# Reading a nanobody interface on 3-hydroxyacyl-ACP dehydratase, one mutation at a time

The target is 3-hydroxyacyl-ACP dehydratase from Betaproteobacteria, and the binder is a nanobody.

Target sequence: MEVESALEFAADHPAFEGHFPGAPIVPGVLLLDAALHALEQSGHVVTEVASAKFLRPVGPGESLSLACQLERTGRARFVMSRGPENVASGQLVLGANA

Starting nanobody sequence: QVQLQESGGGLVQAGGSLRLSCAASGRTLSIRTMGWFRQAPGTEREFVAAIGTLVGDTYYADSVKGRFTISIDKAKNTVYLQMNSLKPEDTAVYYCAAARRLTRGGDYEYWGQGTQVTVSS

A model of the two together, with the target as the first chain:
């Protein structure tokens, strides 16, 4: 089973302090939040981040694609890409369905 | 449904310390941020501090940075606010809040009833 979604982070996103001076980078915890949210919108509960890698910096307003692959072991893998280029990936632990 | 219950408020002299607690109950697995806000009479409610529940990342208002520390005990679903070097300006009702998304000062969905903190000079 696979979950796919498109992502973009506005400079005024509520997780930020209200501005990005200079050349801001989307924090890795915000990328994780987006992956968790996508899985939860599909009816899955995430209980743990087992691993995460942040491969390239992401700026506000950049278009990203998220793909999540559900595994039989009660885990999900996610990959975020900017066009053909992976920018983040990781593995999440799922709980009982909500 | 998430319920939040604050405790630990009271009267303290300037320069003193106080520790607030907020216990969360109900459907807490989806909570991604817990935070503290405060409101003094005649002012708008203002952000104080927040902590992300999965990574433990913390965020503070400039006015409390270096004096207040937010922490979480995930096993008890309880967040704490350690308030040191208290000033009369810190006098307010302090509210615990929770959100299903990572945030700092916006989009909190659940709120406690508040606990009074009074700092005397």
């Amino acid at each position: 089973m696979e979950v796919e979604s498109a992502l973009e982070f506005a400079a005024d996103h509520p997780a930020f302090e209200g501005h990005f001076p200079g050349a801001p980078i989307v924090p890795g915890v915000l990328l994780l939040d987006a992956a968790l949210h996508a899985l939860e919108q599909s009816g899955h509960v995430v209980t743990e981040v087992a691993s995460a890698k942040f491969l390239r910096p992401v700026g506000p307003g950049e278009s990203l694609s998220l793909a999540c692959q559900l595994e039989r072991t009660g885990r999900a893998r996610f990959v975020m890409s900017r066009g053909p280029e992976n920018v983040a990936s990781g593995q999440l632990v799922l709980g009982a369905n909500a | 449904q998430v319920q939040l219950q604050e405790s630990g408020g009271g009267l303290v002299q300037a320069g003193g310390s106080l520790r607030l607690s907020c216990a969360a109950s109900g459907r807490t697995l989806s909570i991604r941020t817990m935070g503290w806000f405060r409101q003094a009479p005649g002012t708008e409610r203002e952000f104080v501090a927040a902590i992300g529940t999965l990574v433990g990342d913390t965020y503070y208002a400039d006015s409390v940075k270096g004096r207040f520390t937010i922490s979480i005990d995930k096993a008890k679903n309880t967040v704490y606010l350690q308030m040191n070097s208290l000033k009369p300006e810190d006098t307010a009702v302090y509210y615990c809040a929770a959100a299903r998304r990572l945030t700092r000062g916006g989009d909190y969905e659940y709120w406690g009833q508040g606990t009074q903190v009074t700092v005397s000079s």

Every structure and every binding outcome below is computed by a model, not measured in a laboratory.

## Arg104→Pro

Q: Position 104 lies in CDR3 of the nanobody. What happens when its long, positively charged arginine becomes a compact, rigid proline?

A: The mutation is predicted to be advantageous, and Pro104 is carried forward into the parent sequence. Arg104 makes a backbone-to-backbone hydrogen bond with the target's Pro14, lies against Ala15 and Phe16, and forms a salt bridge with Glu17. Pro104 gives up the salt bridge and settles against just Pro14 and Ala15. A likely reason is that a small, nonpolar residue suits this nonpolar pair better than a charged chain does.

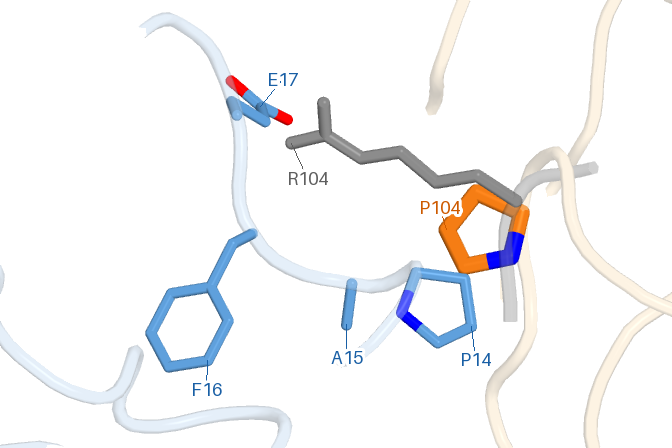
Arg104→Pro beside target residues Pro14, Ala15, Phe16 and Glu17, with the old side chain in gray, the new one in orange and the target in blue. Dashes in these pictures mark polar contacts in a single prediction; the discussion ignores those that don't recur across predictions.

## Ser30→Lys + Tyr59→Phe

Q: This mutant lengthens and charges a small CDR1 residue, and strips the hydroxyl from a tyrosine just after CDR2. How does the pair fare?

A: The modelled interaction gets weaker, so the parent sequence stands. Ser30 only grazes the target's Glu40, and Lys30 only grazes Val45, so little changes there. Tyr59 rests against the target's Glu17, whereas Phe59 makes just slight contact with Val29. Losing the Glu17 contact may contribute, but the two mutations are not tested apart.

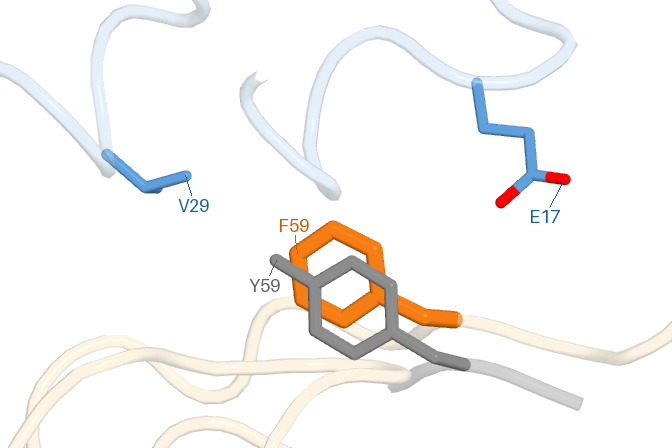
Tyr59→Phe, with target residues Glu17 and Val29.

## Arg101→Tyr

Q: Arg101 sits in CDR3. Can a large aromatic residue with no charge take its place?

A: No: the mutation is predicted to be severely damaging, and Arg101 stays. In the parent sequence, Arg101 forms a salt bridge with the target's Asp33 and a hydrogen bond with His37, lying against both. The model finds no reliable placement for Tyr101. The simplest inference is that tyrosine cannot replace the positive charge facing Asp33.

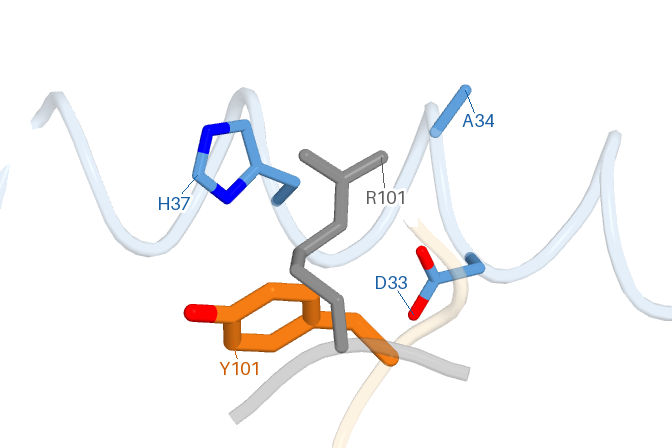
Arg101→Tyr, with target residues Asp33, Ala34 and His37.

## Val55→Ile

Q: Val55, in CDR2, is small and nonpolar. Does one extra carbon make a difference?

A: Hardly any: the mutation is predicted to be tolerated, with no real gain or loss, and the parent sequence keeps Val55. Valine rests on the target's Val29. Isoleucine keeps that contact and also reaches Leu32 and Val49. The chemistry is compatible, but the contacts don't explain why the wider reach brings no predicted benefit.

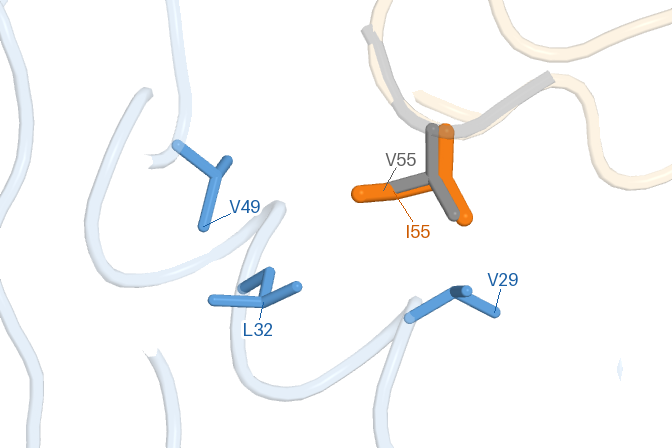
Val55→Ile, with target residues Val29, Leu32 and Val49.

## Leu102→Asp

Q: Next to Arg101 in CDR3 is Leu102. What if this greasy side chain becomes a negatively charged one?

A: A large predicted loss follows, and the parent sequence keeps Leu102. The leucine side chain nestles among the target's Ala15, Val29 and Asp33, while its backbone hydrogen-bonds to Asp33. The model cannot place Asp102 with confidence. An acid is probably a poor match here, being charged among nonpolar residues and repelled by Asp33.

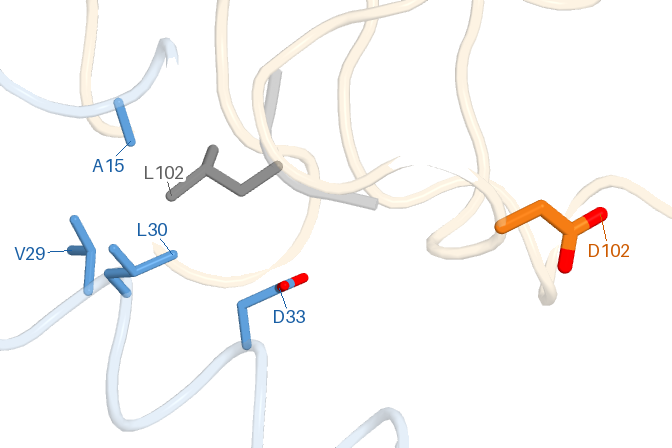
Leu102→Asp, laid onto the earlier design's pose, with target residues Ala15, Val29, Leu30 and Asp33.

## Asp57→Trp

Q: Asp57, in CDR2, is small and charged. Could the largest aromatic side chain do more there?

A: The mutation is predicted to be severely damaging, so Asp57 remains. Asp57 lies against the target's Val29, and no dependable position emerges for Trp57. Tryptophan's bulk may be more than this spot can absorb, though that is only an inference.

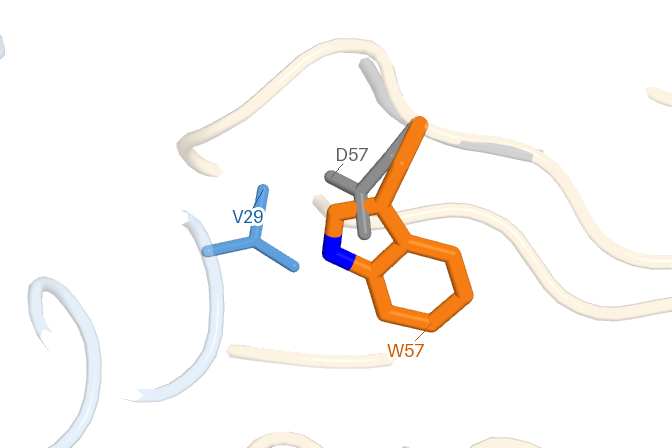
Asp57→Trp, laid onto the earlier design's pose, with target residue Val29.

## Arg101→Gly

Q: Back at position 101, what is left if the side chain is removed altogether?

A: Very little: the modelled interaction gets much weaker, and the parent sequence is unchanged. Glycine has nothing with which to replace Arg101's salt bridge to the target's Asp33 or its hydrogen bond to His37, and its placement is uncertain. Like tyrosine, it lacks the positive charge, which fits the idea that Asp33 needs a charged partner.

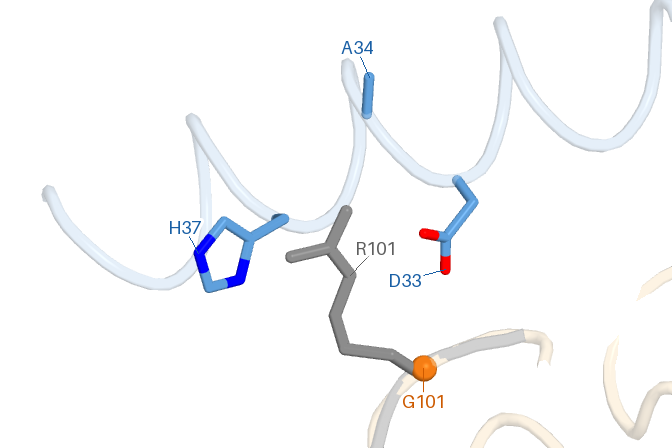
Arg101→Gly, laid onto the earlier design's pose, with target residues Asp33, Ala34 and His37.

## Arg101→Gln + Thr103→Phe

Q: Glutamine is polar and fairly long, but neutral. Can it stand in for Arg101 while a phenylalanine replaces Thr103, two residues along in CDR3?

A: This mutant takes a large predicted loss and is not carried forward. Arg101's contacts with the target's Asp33 and His37 are no longer seen, and Thr103 had only grazed Pro14. Neither new side chain is placed with confidence. Glutamine's missing charge is a plausible cause, but the bulky Phe103 could share the blame.

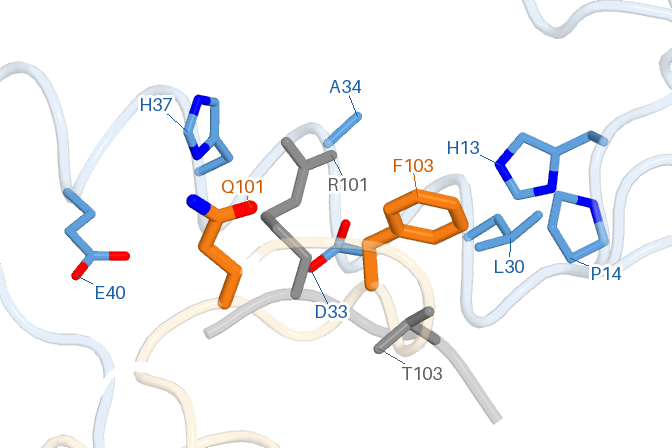
Arg101→Gln + Thr103→Phe, with target residues including Pro14, Asp33 and His37.

## Asp57→Tyr

Q: Does position 57 accept a smaller aromatic residue than tryptophan, one carrying a hydroxyl?

A: The mutation is predicted to be damaging, though less so than Asp57→Trp, and Asp57 stays. Tyr57 still rests on the target's Val29, and the binder's Leu102 even picks up a contact with Leu30. Nothing in these contacts accounts for the loss.

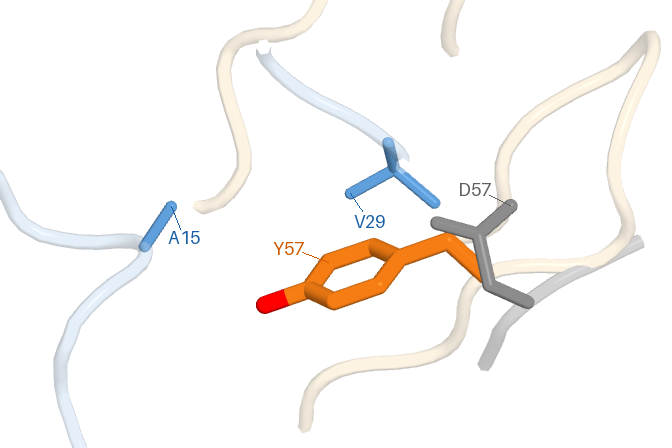
Asp57→Tyr, with target residues Ala15 and Val29.

## Gly52→His + Asp57→Phe

Q: Both positions are in CDR2. What if an aromatic residue arrives at 57 together with a histidine at 52, where glycine has no side chain?

A: The modelled interaction gets stronger, and both mutations join the parent sequence. Gly52 has no steady contact with the target, while His52 lies against Val29. Phe57 keeps Asp57's contact with Val29 and adds His19, and Leu102 also reaches Leu30. The extra contact surface may help, but the pair shares the credit. Tyr57's loss beside Gly52 warns against assuming that any aromatic at 57 is enough.

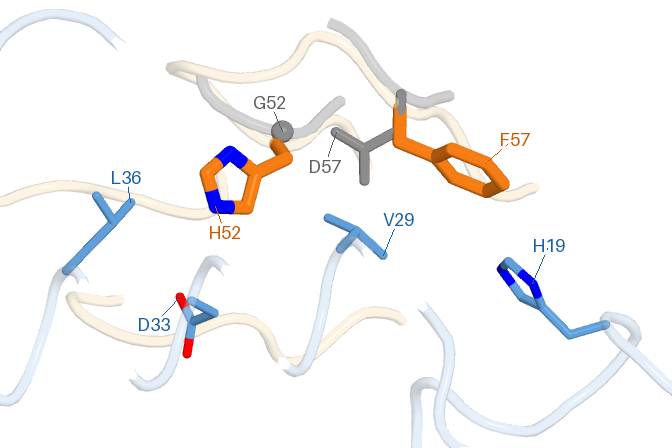
Gly52→His + Asp57→Phe, with target residues His19, Val29, Asp33 and Leu36.

## His52→Leu

Q: With His52 now in the parent sequence, would a purely nonpolar side chain do the same job against Val29?

A: It is predicted to be severely damaging, and His52 stays. The histidine's contact with the target's Val29 has no clear successor, because Leu52 is not placed reliably. Leucine should be compatible with a valine, so greasiness alone does not seem to be what this position needs.

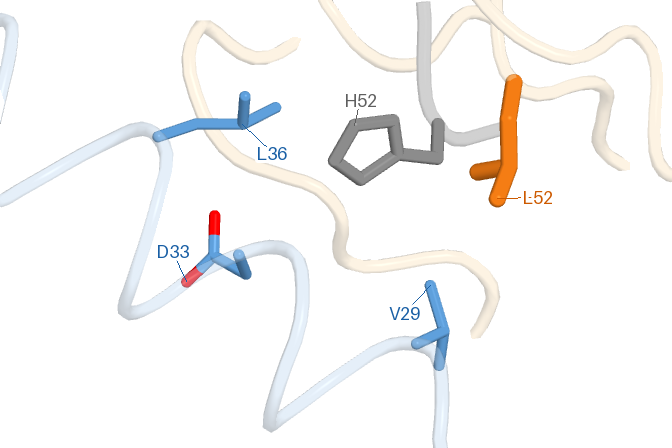
His52→Leu, with target residues Val29, Asp33 and Leu36.

## His52→Met

Q: Methionine is nonpolar too, but longer and more flexible. Does that rescue the idea?

A: Not fully: there is a predicted loss, smaller than with leucine, and the parent sequence holds. Met52 lies against the target's Val29 and adds Leu32. Its neighbours shift, however: Leu54 trades Leu36 and Thr47 for Val49, and Val55 trades Val29 for Val49. Disturbing the rest of CDR2 may cost more than the new contact returns.

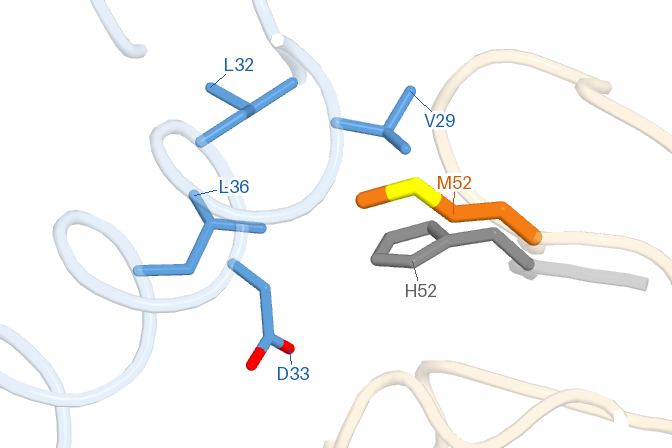
His52→Met, with target residues Val29, Leu32, Asp33 and Leu36.

## Leu54→Met + Phe57→Ser

Q: This CDR2 mutant swaps one nonpolar residue for a more flexible one, and replaces the recently added Phe57 with a small polar serine. What is the net effect?

A: The pair is predicted to be tolerated, at about the level of the parent sequence, which is kept. Met54 retains Leu54's contacts with the target's Leu36, Val46, Thr47 and Glu48, and adds Val49. Ser57 loses His19 but still meets Val29, while His52 gains a hydrogen bond to Asp33. Small gains and losses may cancel, and the separate effects remain unknown.

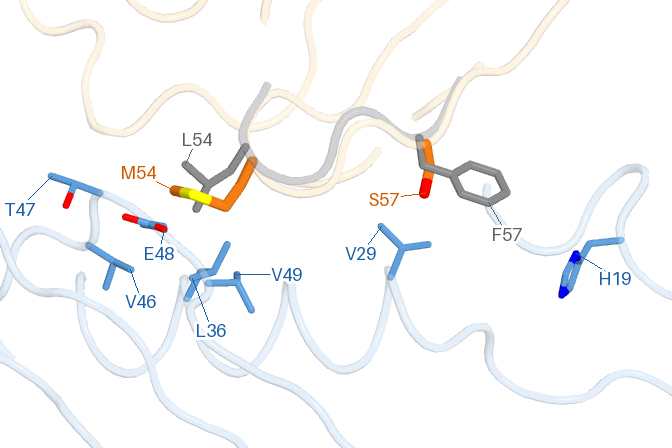
Leu54→Met + Phe57→Ser, with target residues including His19, Val29, Leu36 and Val49.

## Pro104→Leu

Q: If position 104 faces nonpolar residues, will a larger, more flexible nonpolar side chain serve as well as proline?

A: The mutation is predicted to be damaging, so Pro104 stays. Proline sits against the target's Pro14 and Ala15, whereas Leu104 just brushes Ala15. Elsewhere, Arg32 loses its contact with Leu36, and Val55 moves from Val29 to Val49. Proline's compact, rigid shape, and not merely its nonpolar character, seems to matter.

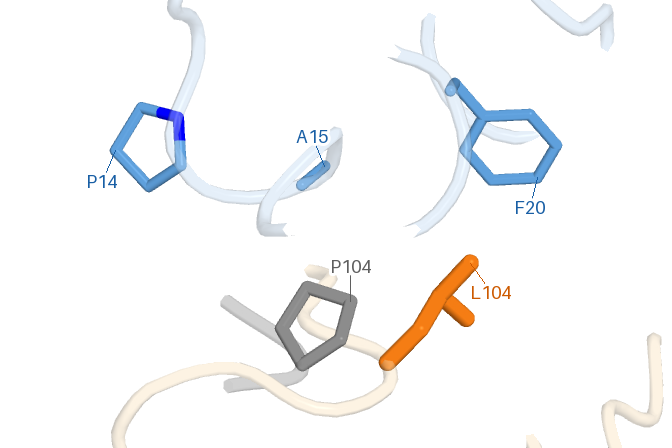
Pro104→Leu, with target residues Pro14, Ala15 and Phe20.

## Arg32→His

Q: Arg32, in CDR1, is long and positively charged. What does a shorter aromatic ring that can still hydrogen-bond do instead?

A: The mutation is predicted to be advantageous, and His32 enters the parent sequence. Arg32 lies on the target's Leu36, forms a salt bridge with Glu40, and hydrogen-bonds through its side chain to the backbone of Val46. His32 instead hydrogen-bonds to Asp33 and Glu40 while lying against both, along with Leu36 and His37. His52 also gains contact and a hydrogen bond with Asp33, though Arg101 loses its hydrogen bond to His37. A compact ring that is both polar and aromatic plausibly suits this mixed surface.

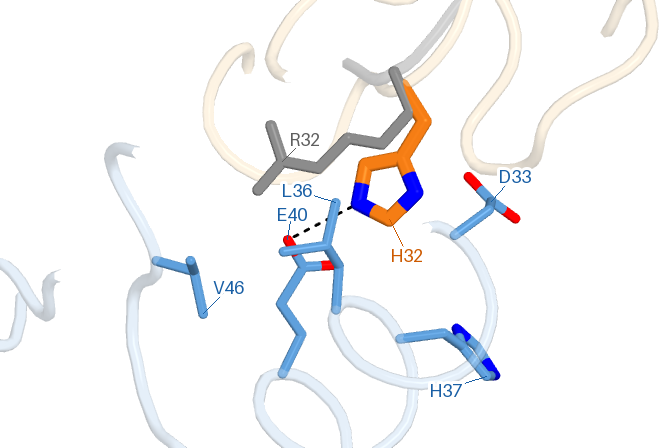
Arg32→His, with target residues Asp33, Leu36, His37, Glu40 and Val46.

## Leu54→Ile

Q: Leucine and isoleucine have the same atoms in different arrangements. Does the branching matter at position 54 in CDR2?

A: The modelled interaction gets stronger, and Ile54 is carried forward. Leu54 rests on the target's Leu36 and Thr47, while Ile54 keeps Leu36 and exchanges Thr47 for Glu48. The difference in shape may favor isoleucine, but the contacts are too similar to show why.

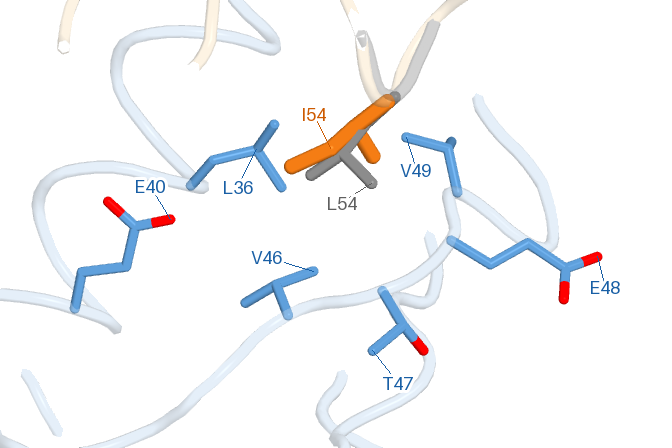
Leu54→Ile, with target residues including Leu36, Thr47 and Glu48.

## His32→Arg

Q: The surroundings have changed since His32 was introduced. Would the original arginine now do as well?

A: Restoring it brings a predicted loss, so His32 remains. Histidine's hydrogen bonds to the target's Asp33 and Glu40 disappear, and Arg32 merely skims Asp33, Leu36, Glu40, Val45 and Val46. Ile54 gains Thr47, apparently not enough to compensate. The result agrees with the earlier comparison: the compact ring appears to fit better than the long chain.

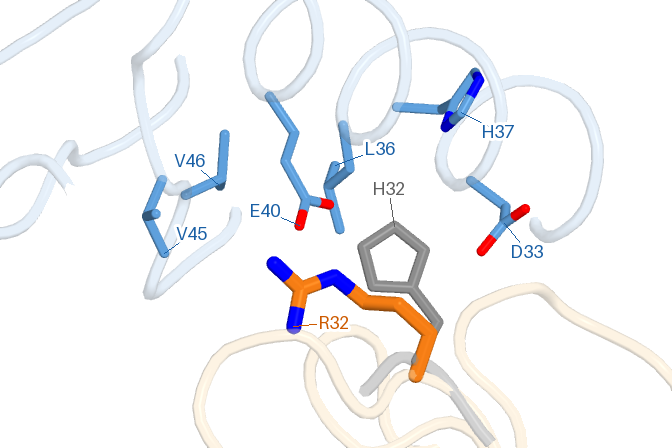
His32→Arg, with target residues including Asp33, Leu36, His37 and Glu40.

## Arg101→Asn

Q: Asparagine is short, polar and neutral. Can it hold position 101 in the updated parent sequence?

A: The mutation is predicted to be damaging, though not as severely as the earlier changes here, and Arg101 stays. Its salt bridge with the target's Asp33 is lost. Asn101 hydrogen-bonds to His37, as do His32 and the backbone of Arg100. These polar contacts may soften the loss without replacing the charge pairing.

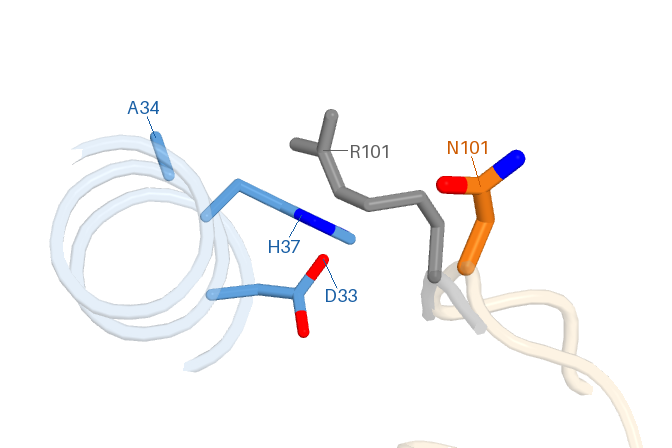
Arg101→Asn, with target residues Asp33, Ala34 and His37.

## Thr103→Glu + Pro104→Asn

Q: What happens when two neighbouring CDR3 positions both become more polar, one of them negatively charged?

A: The pair is predicted to be severely damaging, and the parent sequence is retained. Thr103 scarcely meets the target's Pro14, and Glu103 has no steady contact. Asn104 only skims Pro14 and Ala15, where Pro104 sits firmly. His32 also loses its packing against Asp33, and Leu102 loses Ala15. Polar asparagine is a likely mismatch for the nonpolar pair, but Glu103's share cannot be separated.

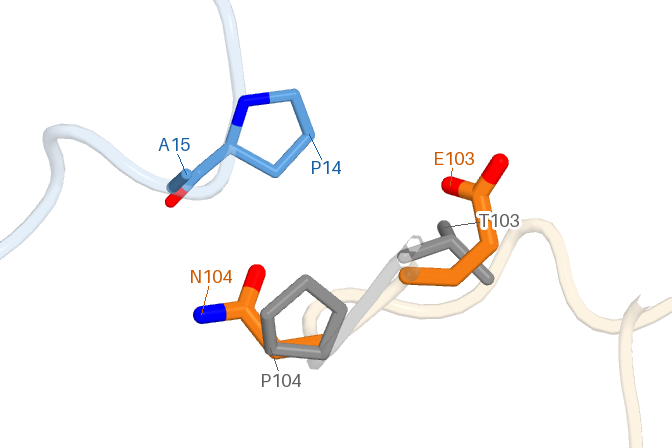
Thr103→Glu + Pro104→Asn, with target residues Pro14 and Ala15.

## The resulting design

The best design overall is the Leu54→Ile mutant, which combines Arg32→His, Gly52→His, Leu54→Ile, Asp57→Phe and Arg104→Pro. Its predicted gain over the starting nanobody is large.

Final nanobody sequence: QVQLQESGGGLVQAGGSLRLSCAASGRTLSIHTMGWFRQAPGTEREFVAAIHTIVGFTYYADSVKGRFTISIDKAKNTVYLQMNSLKPEDTAVYYCAAARRLTPGGDYEYWGQGTQVTVSS

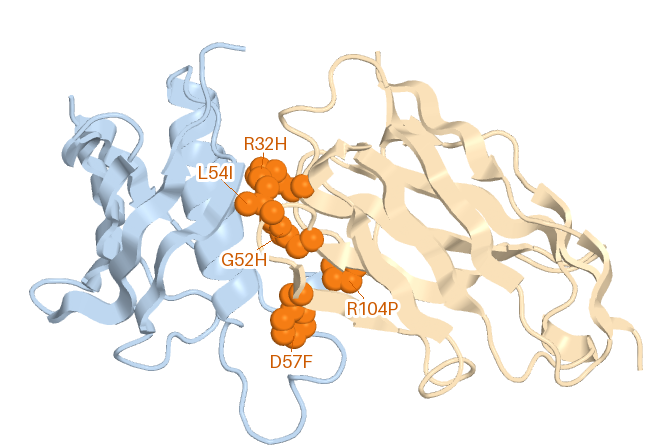
The whole final complex, with the target in pale blue, the nanobody in pale orange, and the side chains that differ from the start as orange spheres.

## What this target wants from a binder

The predictions favor a CDR3 anchored by Arg101, Leu102 and Pro104. Position 101 needs a positive charge to pair with the target's Asp33, and every neutral replacement tried there is predicted to weaken binding. Position 102 wants a nonpolar side chain among Ala15, Val29 and Leu30, and an acid there is best avoided. Position 104 favors compact, rigid proline against Pro14 and Ala15: arginine and leucine both do worse, as does asparagine when paired with Glu103.

In CDR1, histidine at 32 is favored over arginine in both directions of the swap, where it can hydrogen-bond to Asp33 and Glu40. In CDR2, His52 outperforms leucine and methionine, which suggests that this position needs more than a nonpolar surface. Position 54 favors a nonpolar side chain near Leu36, with isoleucine ahead of leucine. Position 55 accepts valine or isoleucine near Val29.

Position 57 is less settled. Phenylalanine's benefit came together with His52, and serine was tolerated alongside Met54, while tryptophan and tyrosine were damaging beside Gly52. The predictions therefore favor treating 52 and 57 together, and being wary of bulk at 57 on its own.